User: The target is a C_GCAxxG_C_C family protein: MSEVEKAVSCFNEGFMCSQAVLSAYAEQFGLDHEAALRVSAAFGGGMGRMGETCGAVTGAFMVIGLKYGRTAVQDTQSHEKTTRLVKEFVDRFKSINGSILCRELLGCDLSTPDGLKTFVDKKLRDSLCAKFVRDAAEIVEQLLK

The starting minibinder is: QDEFEEYLLSEDFLQYAYKLYKNDKSPGKEKRLERLKKTYREAKRLYKEAKGDKKKEREAVDALIDFLI

The two are predicted to dock like this:
């Protein structure tokens, strides 16, 4: 099973979009599965259900950081690469989806009663969020080459 | 708006949301359906244990909502 398929499967199992994306790559880069799920959990619903940055996007940022992030302040090459890849991820994700904000991607704001009702009524988790998880994982897969 | 917000924190909304999703027949979602059933039962139990305490009722409803997101 590809990492992209692992991410979609994890999301369909019921995990948050951020958990799905990070956990699909975590063990490959030395982060155990439970730790990956824990560290990414807070980013679901556009960061604690506030409708901010999409969890599939922040999950992708965590994957990029996991592989390329510096662990010494003087490692400017790793830091520059990480920053560049984040920007490239955002450009590609926006090109496909138009935004990185949960409330803009969904057309409703999960932090509001009306937005939450719309999300549930229209099953946007299945019709939109699953797609965002797949798109994010596919872009990350290409960037990790 | 206030009346709508109170509905979303109600047992009626819990039941509506559960019924909306319980018949999802999409491939690969059987495990999520089993967890939805458990989450709904736990949310109902917590809602009853709240005995009208609005903070505890909200916590019960939020558990199901967080699962649906």
């Amino acid at each position: 099973m590809s990492e992209v398929e692992k991410a979609v499967s994890c999301f369909n199992e019921g995990f948050m979009c951020s958990q799905a994306v990070l956990s699909a790559y975590a063990e490959q880069f030395g982060l155990d599965h439970e730790a990956a799920l824990r560290v990414s959990a807070a980013f679901g619903g556009g960061m604690g259900r506030m409708g901010e940055t999409c969890g599939a996007v922040t999950g992708a940022f965590m994957v990029i950081g996991l592989k390329y992030g510096r662990t010494a302040v003087q490692d400017t090459q790793s830091h520059e690469k990480t920053t560049r890849l984040v920007k490239e991820f955002v450009d590609r994700f926006k090109s496909i989806n138009g935004s990185i904000l949960c409330r803009e991607l969904l057309g409703c704001d999960l932090s509001t009663p009306d937005g939450l009702k719309t999300f549930v009524d229209k099953k946007l988790r299945d019709s939109l969020c699953a797609k965002f998880v797949r798109d994010a994982a596919e872009i990350v897969e290409q960037l990790l080459k | 708006q206030d009346e709508f917000e109170e509905y979303l924190l109600s047992e009626d909304f819990l039941q509506y949301a559960y019924k909306l999703y319980k018949n999802d027949k999409s491939p690969g979602k059987e495990k999520r359906l089993e967890r939805l059933k458990k989450t709904y039962r736990e949310a109902k139990r917590l809602y009853k244990e709240a005995k009208g305490d609005k903070k505890k009722e909200r916590e019960a409803v939020d558990a199901l909502i967080d699962f649906l997101i």

Where do they meet?

Model: All structures and binding changes here are computed predictions, not laboratory measurements. Binder helices 1 and 2 lie along target Pro113, Lys117, Val120, Asp121 and Lys123. Helix 3 and the loop before it meet target Asn12, Glu13, Gly14, Arg125 and Asp126. On helix 4, binder Asp62 and Asp66 form salt bridges with target Arg49, while binder Ile65 and the terminal Ile69 cover a hydrophobic patch that includes target Leu116 and Phe119.

User: Call the best design so far the parent. Does the Y21Q, R32N mutant lose predicted affinity?

Model: Yes, predicted affinity is lost, so the parent stays. Binder Arg32 in helix 3 lies against target Asn12, Glu13, Gly14 and Arg125, while binder Tyr21 in helix 2 only grazes target Asp126. The shorter asparagine may not span that surface, but the mutant cannot be placed reliably, and either edit could be responsible.

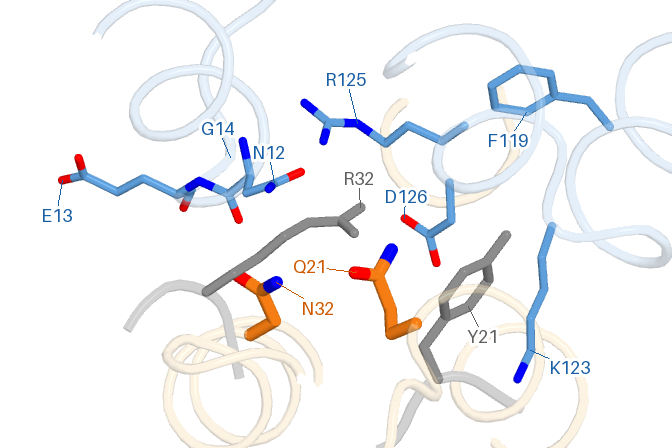
R32N and Y21Q on the parent's pose near target Glu13, Arg125 and Asp126, with old side chains gray, new ones orange and target residues blue. These views use one predicted model apiece and draw its polar contacts as dashes; a bond that most other predictions lack is treated as absent in the text.

User: Is weaker binding expected from E5M with D62E?

Model: Yes, weaker binding is predicted. Binder Glu5 in helix 1 has no steady partner, whereas binder Asp62 pairs with target Arg49. Glutamate keeps the charge but adds length, which might disturb that pairing. Without a dependable pose, the cause remains open.

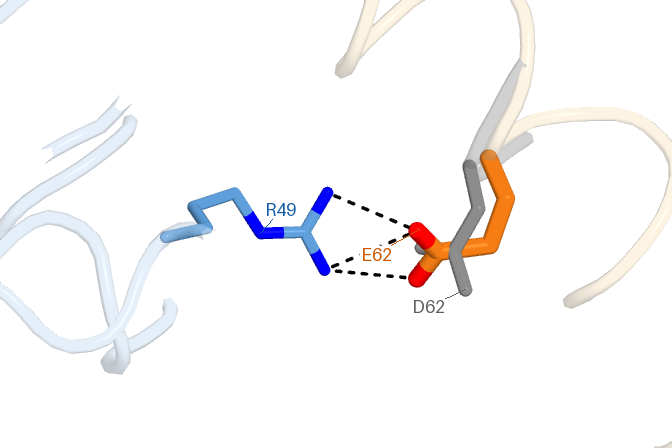
D62E beside target Arg49.

User: Is L20K with A43S predicted to make a stronger or weaker binder?

Model: Neither; predicted binding is comparable, and the parent stays. At binder position 20 in helix 2, lysine rests against target Lys123 as leucine does, plausibly through its hydrocarbon stem. Neither alanine nor serine at position 43 in helix 3 engages the target. Binder Gln1 gains contact with target Pro113, to no evident benefit.

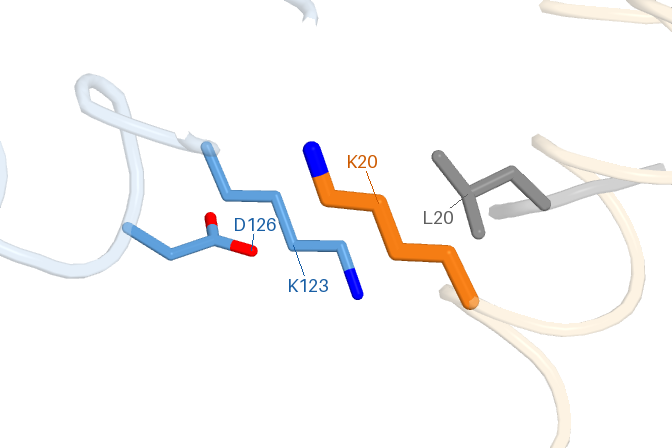
L20K near target Lys123 and Asp126, with the old binder laid onto the new pose.

User: Do D2N and L9Y hurt modelled binding?

Model: No, they are predicted to help, and both carry forward. In binder helix 1, position 2 makes no steady contact either way, while the new Tyr9 just brushes target Arg49 and Leu116. Binder Tyr7, Leu8 and Phe13 gain packing against target Lys117, Leu116 and Val120, respectively, as binder Phe4, Ile65 and Ile69 let go of target Pro113, Arg49 and Leu110. This suggests that the interface settles differently, though neither edit can be credited alone.

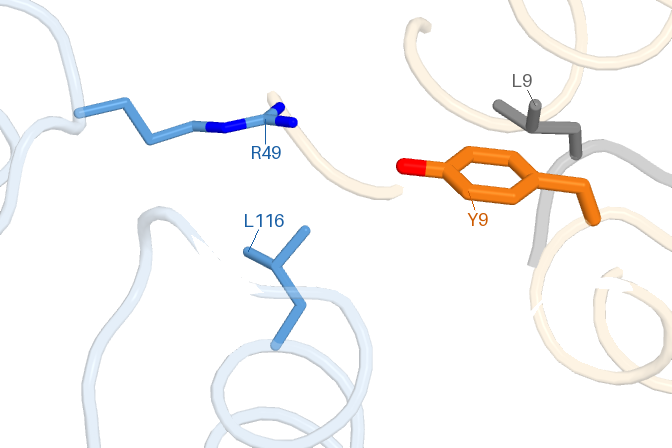
L9Y beside target Arg49 and Leu116.

User: Is the Y9F, E57Q mutant worth synthesizing, going by its predicted binding?

Model: Likely yes: predicted binding improves, and it becomes the parent. Without the hydroxyl, binder residue 9 loses its light touch on the target, and position 57 in helix 4 has no steady contact before or after. Binder Arg35 also stops packing against target Glu13. These contacts do not explain the gain.

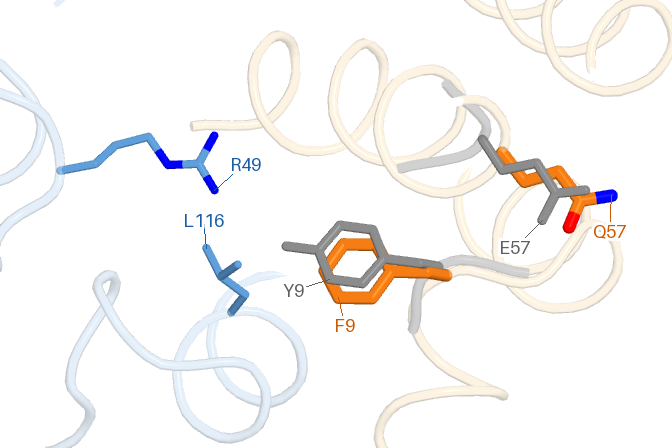
Y9F and E57Q, shown with target Arg49 and Leu116.

User: Would F13Y be expected to bind less well than the parent?

Model: No, it is expected to bind better, and the edit is kept. Binder Phe13 in helix 2 sits against target Val120; tyrosine instead leans on target Lys117 and hydrogen-bonds to target Asp121. Binder Tyr16 gives up its own bond to that aspartate. The added hydroxyl plausibly offers the carboxylate a better placed donor.

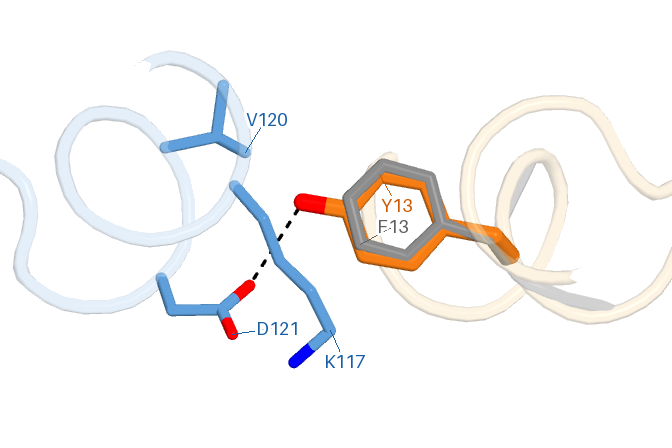
F13Y among target Lys117, Val120 and Asp121.

User: Does the L8E, L68V mutant lose computed affinity?

Model: Yes, the predicted loss is large. In the new parent, binder Leu8 in helix 1 nestles against target Pro113 and Lys117, and binder Leu68 in helix 4 against target Val120. Charging one hydrophobic contact and shortening another could both cost packing, but no trustworthy pose emerges.

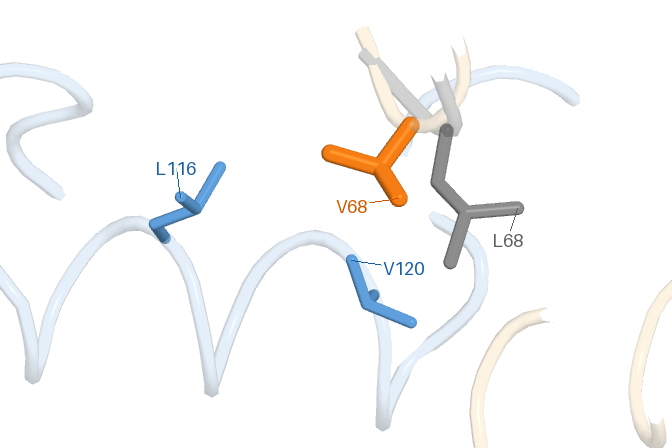
L68V near target Leu116 and Val120.

User: Is weaker binding expected from Y16L with I65K?

Model: Yes, far weaker binding is predicted. Binder Tyr16 in helix 2 lies against target Asp121, and binder Ile65 against target Leu116. The edits remove a ring and put a positive charge on a hydrophobic patch near target Arg49. Either might matter, and the mutant's placement is uncertain.

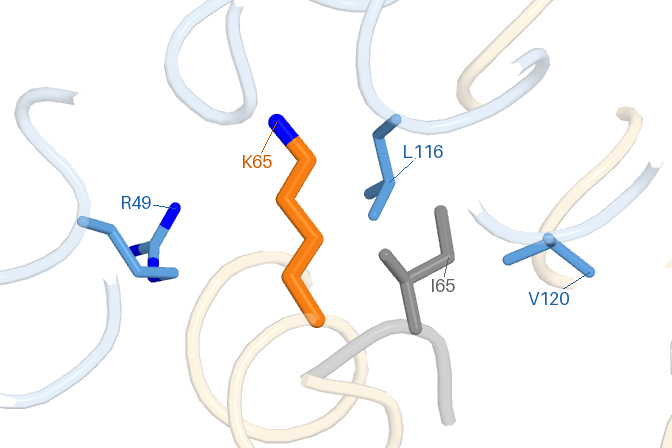
I65K near target Arg49, Leu116 and Val120.

User: Is L8G with Y16Q predicted to make a stronger or weaker binder?

Model: Much weaker, by prediction. Both positions lose their target contacts, and helix 1 rearranges: binder Phe4 and Glu5 leave target Asp114 and Pro113, binder Tyr7 moves there from target Lys117, and binder Phe9 takes its place. Glycine offers no side chain and tends to loosen helices, but Y16Q may contribute too.

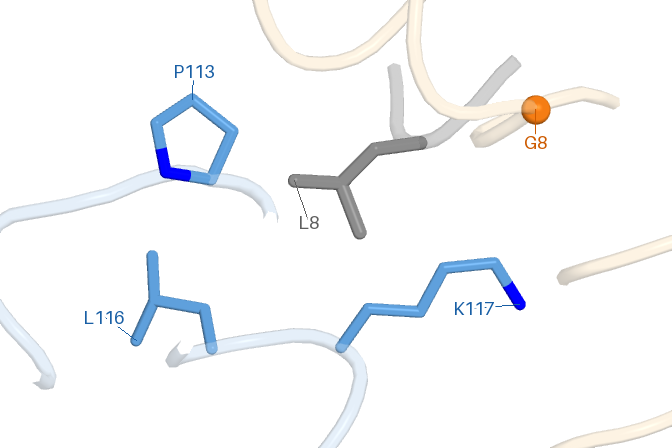
L8G near target Pro113, Leu116 and Lys117.

User: Do E5Q and R35K hurt modelled binding?

Model: Yes, they hurt predicted binding. Binder residue 5 touches target Pro113 either way. In helix 3, binder Arg35 hydrogen-bonds to the backbone of target Glu13, whereas lysine forms a salt bridge with its side chain. The backbone bond may be worth more, or the charge lost at position 5 may matter.

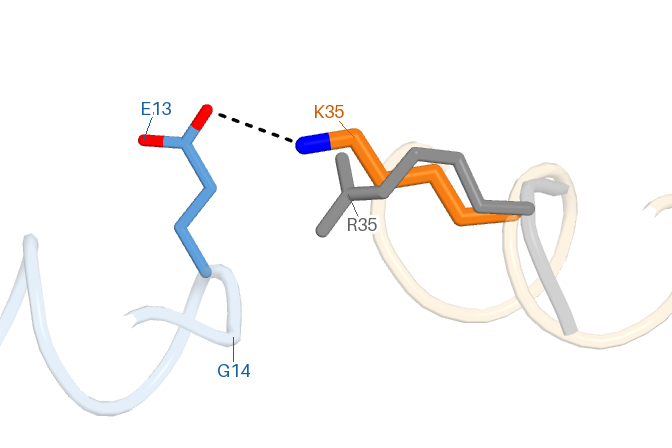
R35K beside target Glu13 and Gly14.

User: Is L8D worth synthesizing, going by its predicted binding?

Model: No, it is predicted to bind far worse. Binder Asp8 keeps none of leucine's packing on target Pro113 and Lys117. Binder Phe9 reaches that lysine, but binder Phe4 and Glu5 lose contacts, and binder Asp62 loses its salt bridge to target Arg49. This lone edit suggests that a hydrophobic side chain here seats helix 1, consistent with the glutamate and glycine mutants.

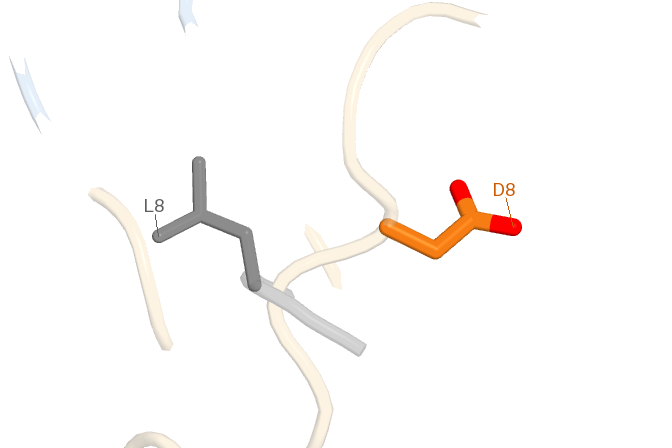
L8D, with the old binder laid onto the new pose.

User: Would the Y16I, D24A mutant be expected to bind less well than the parent?

Model: Yes, far less well in the prediction. Binder Asp24, in a loop, sits near target Asp126, so alanine might relieve repulsion, yet no net benefit appears and the pose is unresolved. Every mutant replacing binder Tyr16 so far fares badly, which suggests its ring matters, though each carries a second edit.

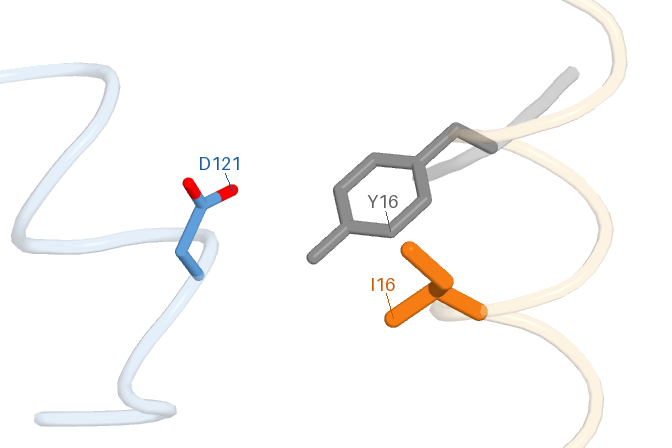
Y16I on the parent's pose, beside target Asp121.

User: Does the D24N, I65G mutant lose predicted affinity?

Model: Yes, computed affinity falls sharply. Asparagine neutralizes binder position 24, while glycine removes the side chain covering target Leu116 and may destabilize helix 4. Lost hydrophobic packing would fit the I65K mutant too, but there is no reliable pose to separate these edits.

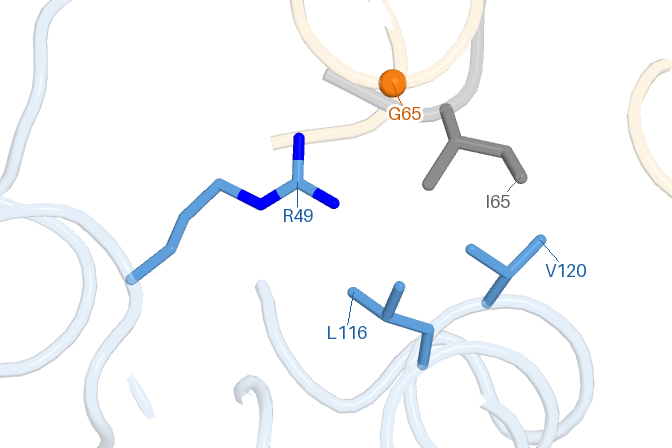
I65G on the parent's pose, near target Arg49, Leu116 and Val120.

User: Is weaker binding expected from E11Y?

Model: No, comparable binding is predicted, and the parent stays. Binder position 11 in helix 2 makes no lasting target contact with either side chain, which probably explains its tolerance.

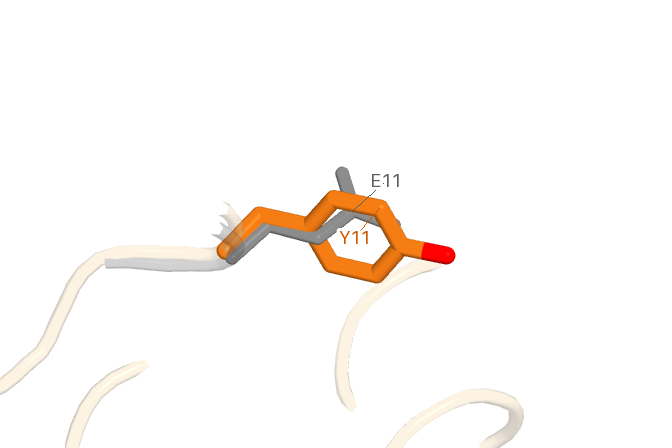
E11Y on the binder.

User: Is Y13W with Y21E predicted to make a stronger or weaker binder?

Model: Much weaker, as modelled. Binder Trp13 only skims target Val120, losing tyrosine's hold on target Lys117 and Asp121. In this parent, binder Tyr21 lies against target Val120 and Lys123 and hydrogen-bonds to the valine's backbone; glutamate trades that for a like charge near target Asp126. Binder Tyr7 also leaves target Lys117, and binder Leu20 loses its backbone bond to target Lys123. Both edits plausibly contribute.

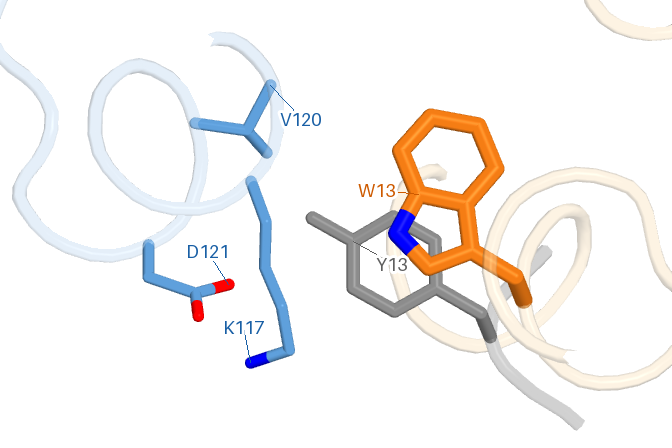
Y13W among target Lys117, Val120 and Asp121.

User: Does R32Y hurt modelled binding?

Model: Yes, it badly hurts predicted binding. Binder Arg32 lies along target Glu13 and Arg125, despite the latter's like charge. Tyrosine touches target Glu13 and Gly14 instead. Binder Ile65 and Ile69 gain contact with target Arg49 and Met16, but binder Tyr7 and Tyr13 leave target Lys117, and the hydrogen bond to target Asp121 disappears. The rigid ring may shift the whole binder.

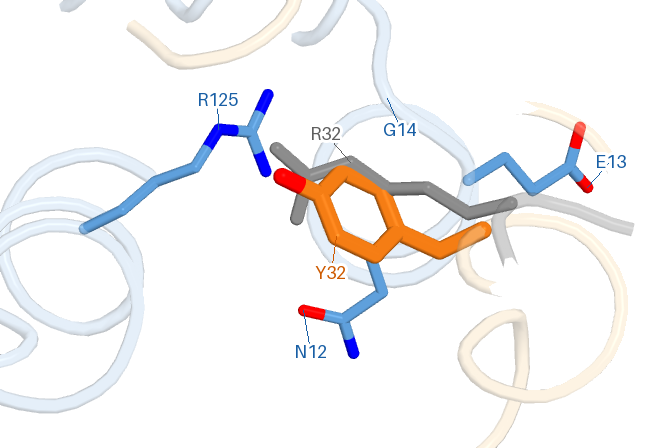
R32Y among target Asn12, Glu13, Gly14 and Arg125.

User: Is the R35L, L68M mutant worth synthesizing, going by its predicted binding?

Model: No, it is expected to bind worse. Binder Met68 still covers target Val120, but the side chain of binder Leu35 cannot hydrogen-bond to the backbone of target Glu13. Losing that bond fits the R35K mutant as well, although neither isolates it.

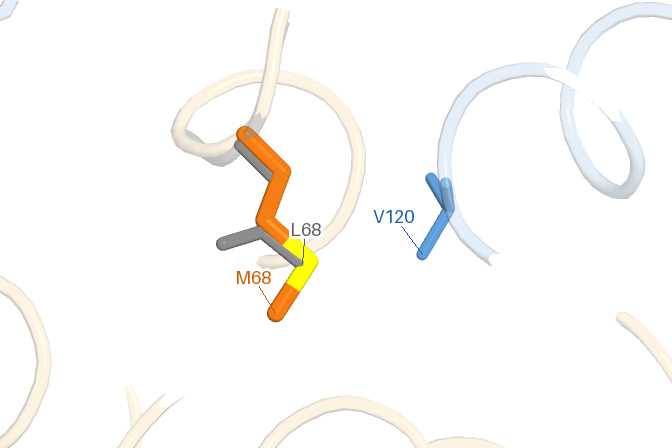
L68M beside target Val120.

User: Would the Y13F, K22S mutant be expected to bind less well than the parent?

Model: Yes, predicted binding is far weaker. Binder Phe13 returns to target Val120, giving up target Lys117 and the bond to target Asp121. Binder position 22 in helix 2 has no steady contact either way. The earlier F13Y result points to the missing hydroxyl, though K22S may add to the loss.

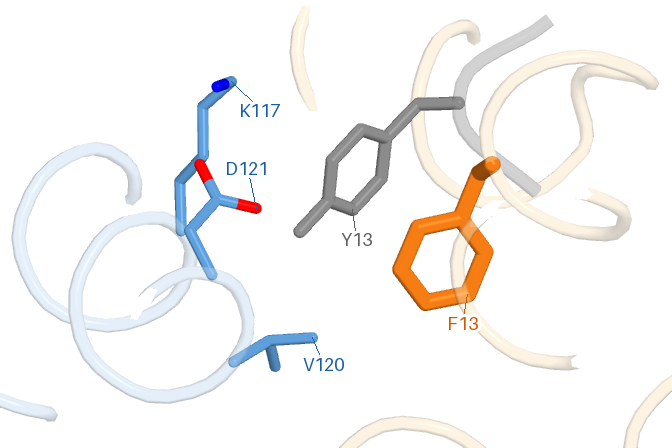
Y13F among target Lys117, Val120 and Asp121.

User: Does the Y21Q, I69V mutant lose computed affinity?

Model: Yes, a large loss is predicted. Binder Val69 preserves isoleucine's packing against target Arg49 and Phe119 and its backbone bond to target Arg125. Binder Gln21 only grazes target Val120 and Lys123, without tyrosine's hydrogen bond. That makes Y21Q the likelier cause, without proving it.

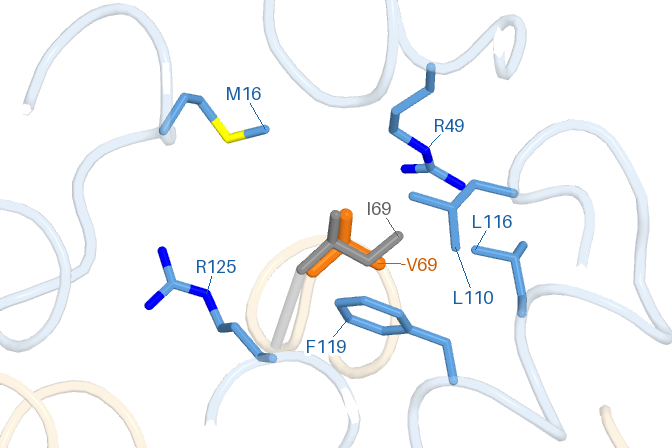
I69V near target Arg49, Phe119 and Arg125.

User: Which design is best overall?

Model: The parent carrying D2N, L9F, F13Y and E57Q, which is predicted to bind far better than the start, with a confidently modelled interface: QNEFEEYLFSEDYLQYAYKLYKNDKSPGKEKRLERLKKTYREAKRLYKEAKGDKKKQREAVDALIDFLI

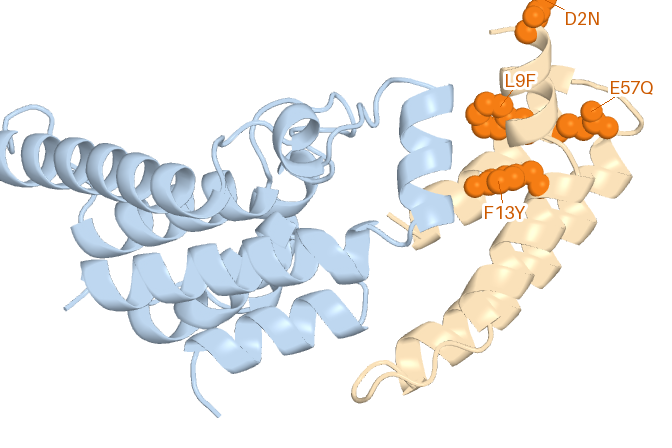
The final complex, with the target pale blue, the binder pale orange and side chains that differ from the start as orange spheres.

User: What does this target want from a binder?

Model: Single edits give the clearest guidance. The predictions favor tyrosine at binder position 13 to hydrogen-bond with target Asp121, leucine at 8 against target Pro113 and Lys117, and arginine at 32 along target Glu13 and Arg125.

Less directly, paired edits favor binder Tyr16 and Tyr21 over target Val120, Asp121 and Lys123, hydrophobic binder Ile65 and Leu68 on target Leu116 and Val120, and binder Arg35 at the backbone of target Glu13. The modelled interface also surrounds target Arg49 with binder Asp62, Asp66 and Ile69.

The predictions disfavor an acidic residue or glycine at binder position 8, lysine or glycine at 65, tyrosine at 32, and replacing the tyrosines at 13, 16 or 21. Nor do they reward removing a charge just because it lies near a like one: every mutant that does so at binder Asp24 or Arg32 is predicted to bind worse.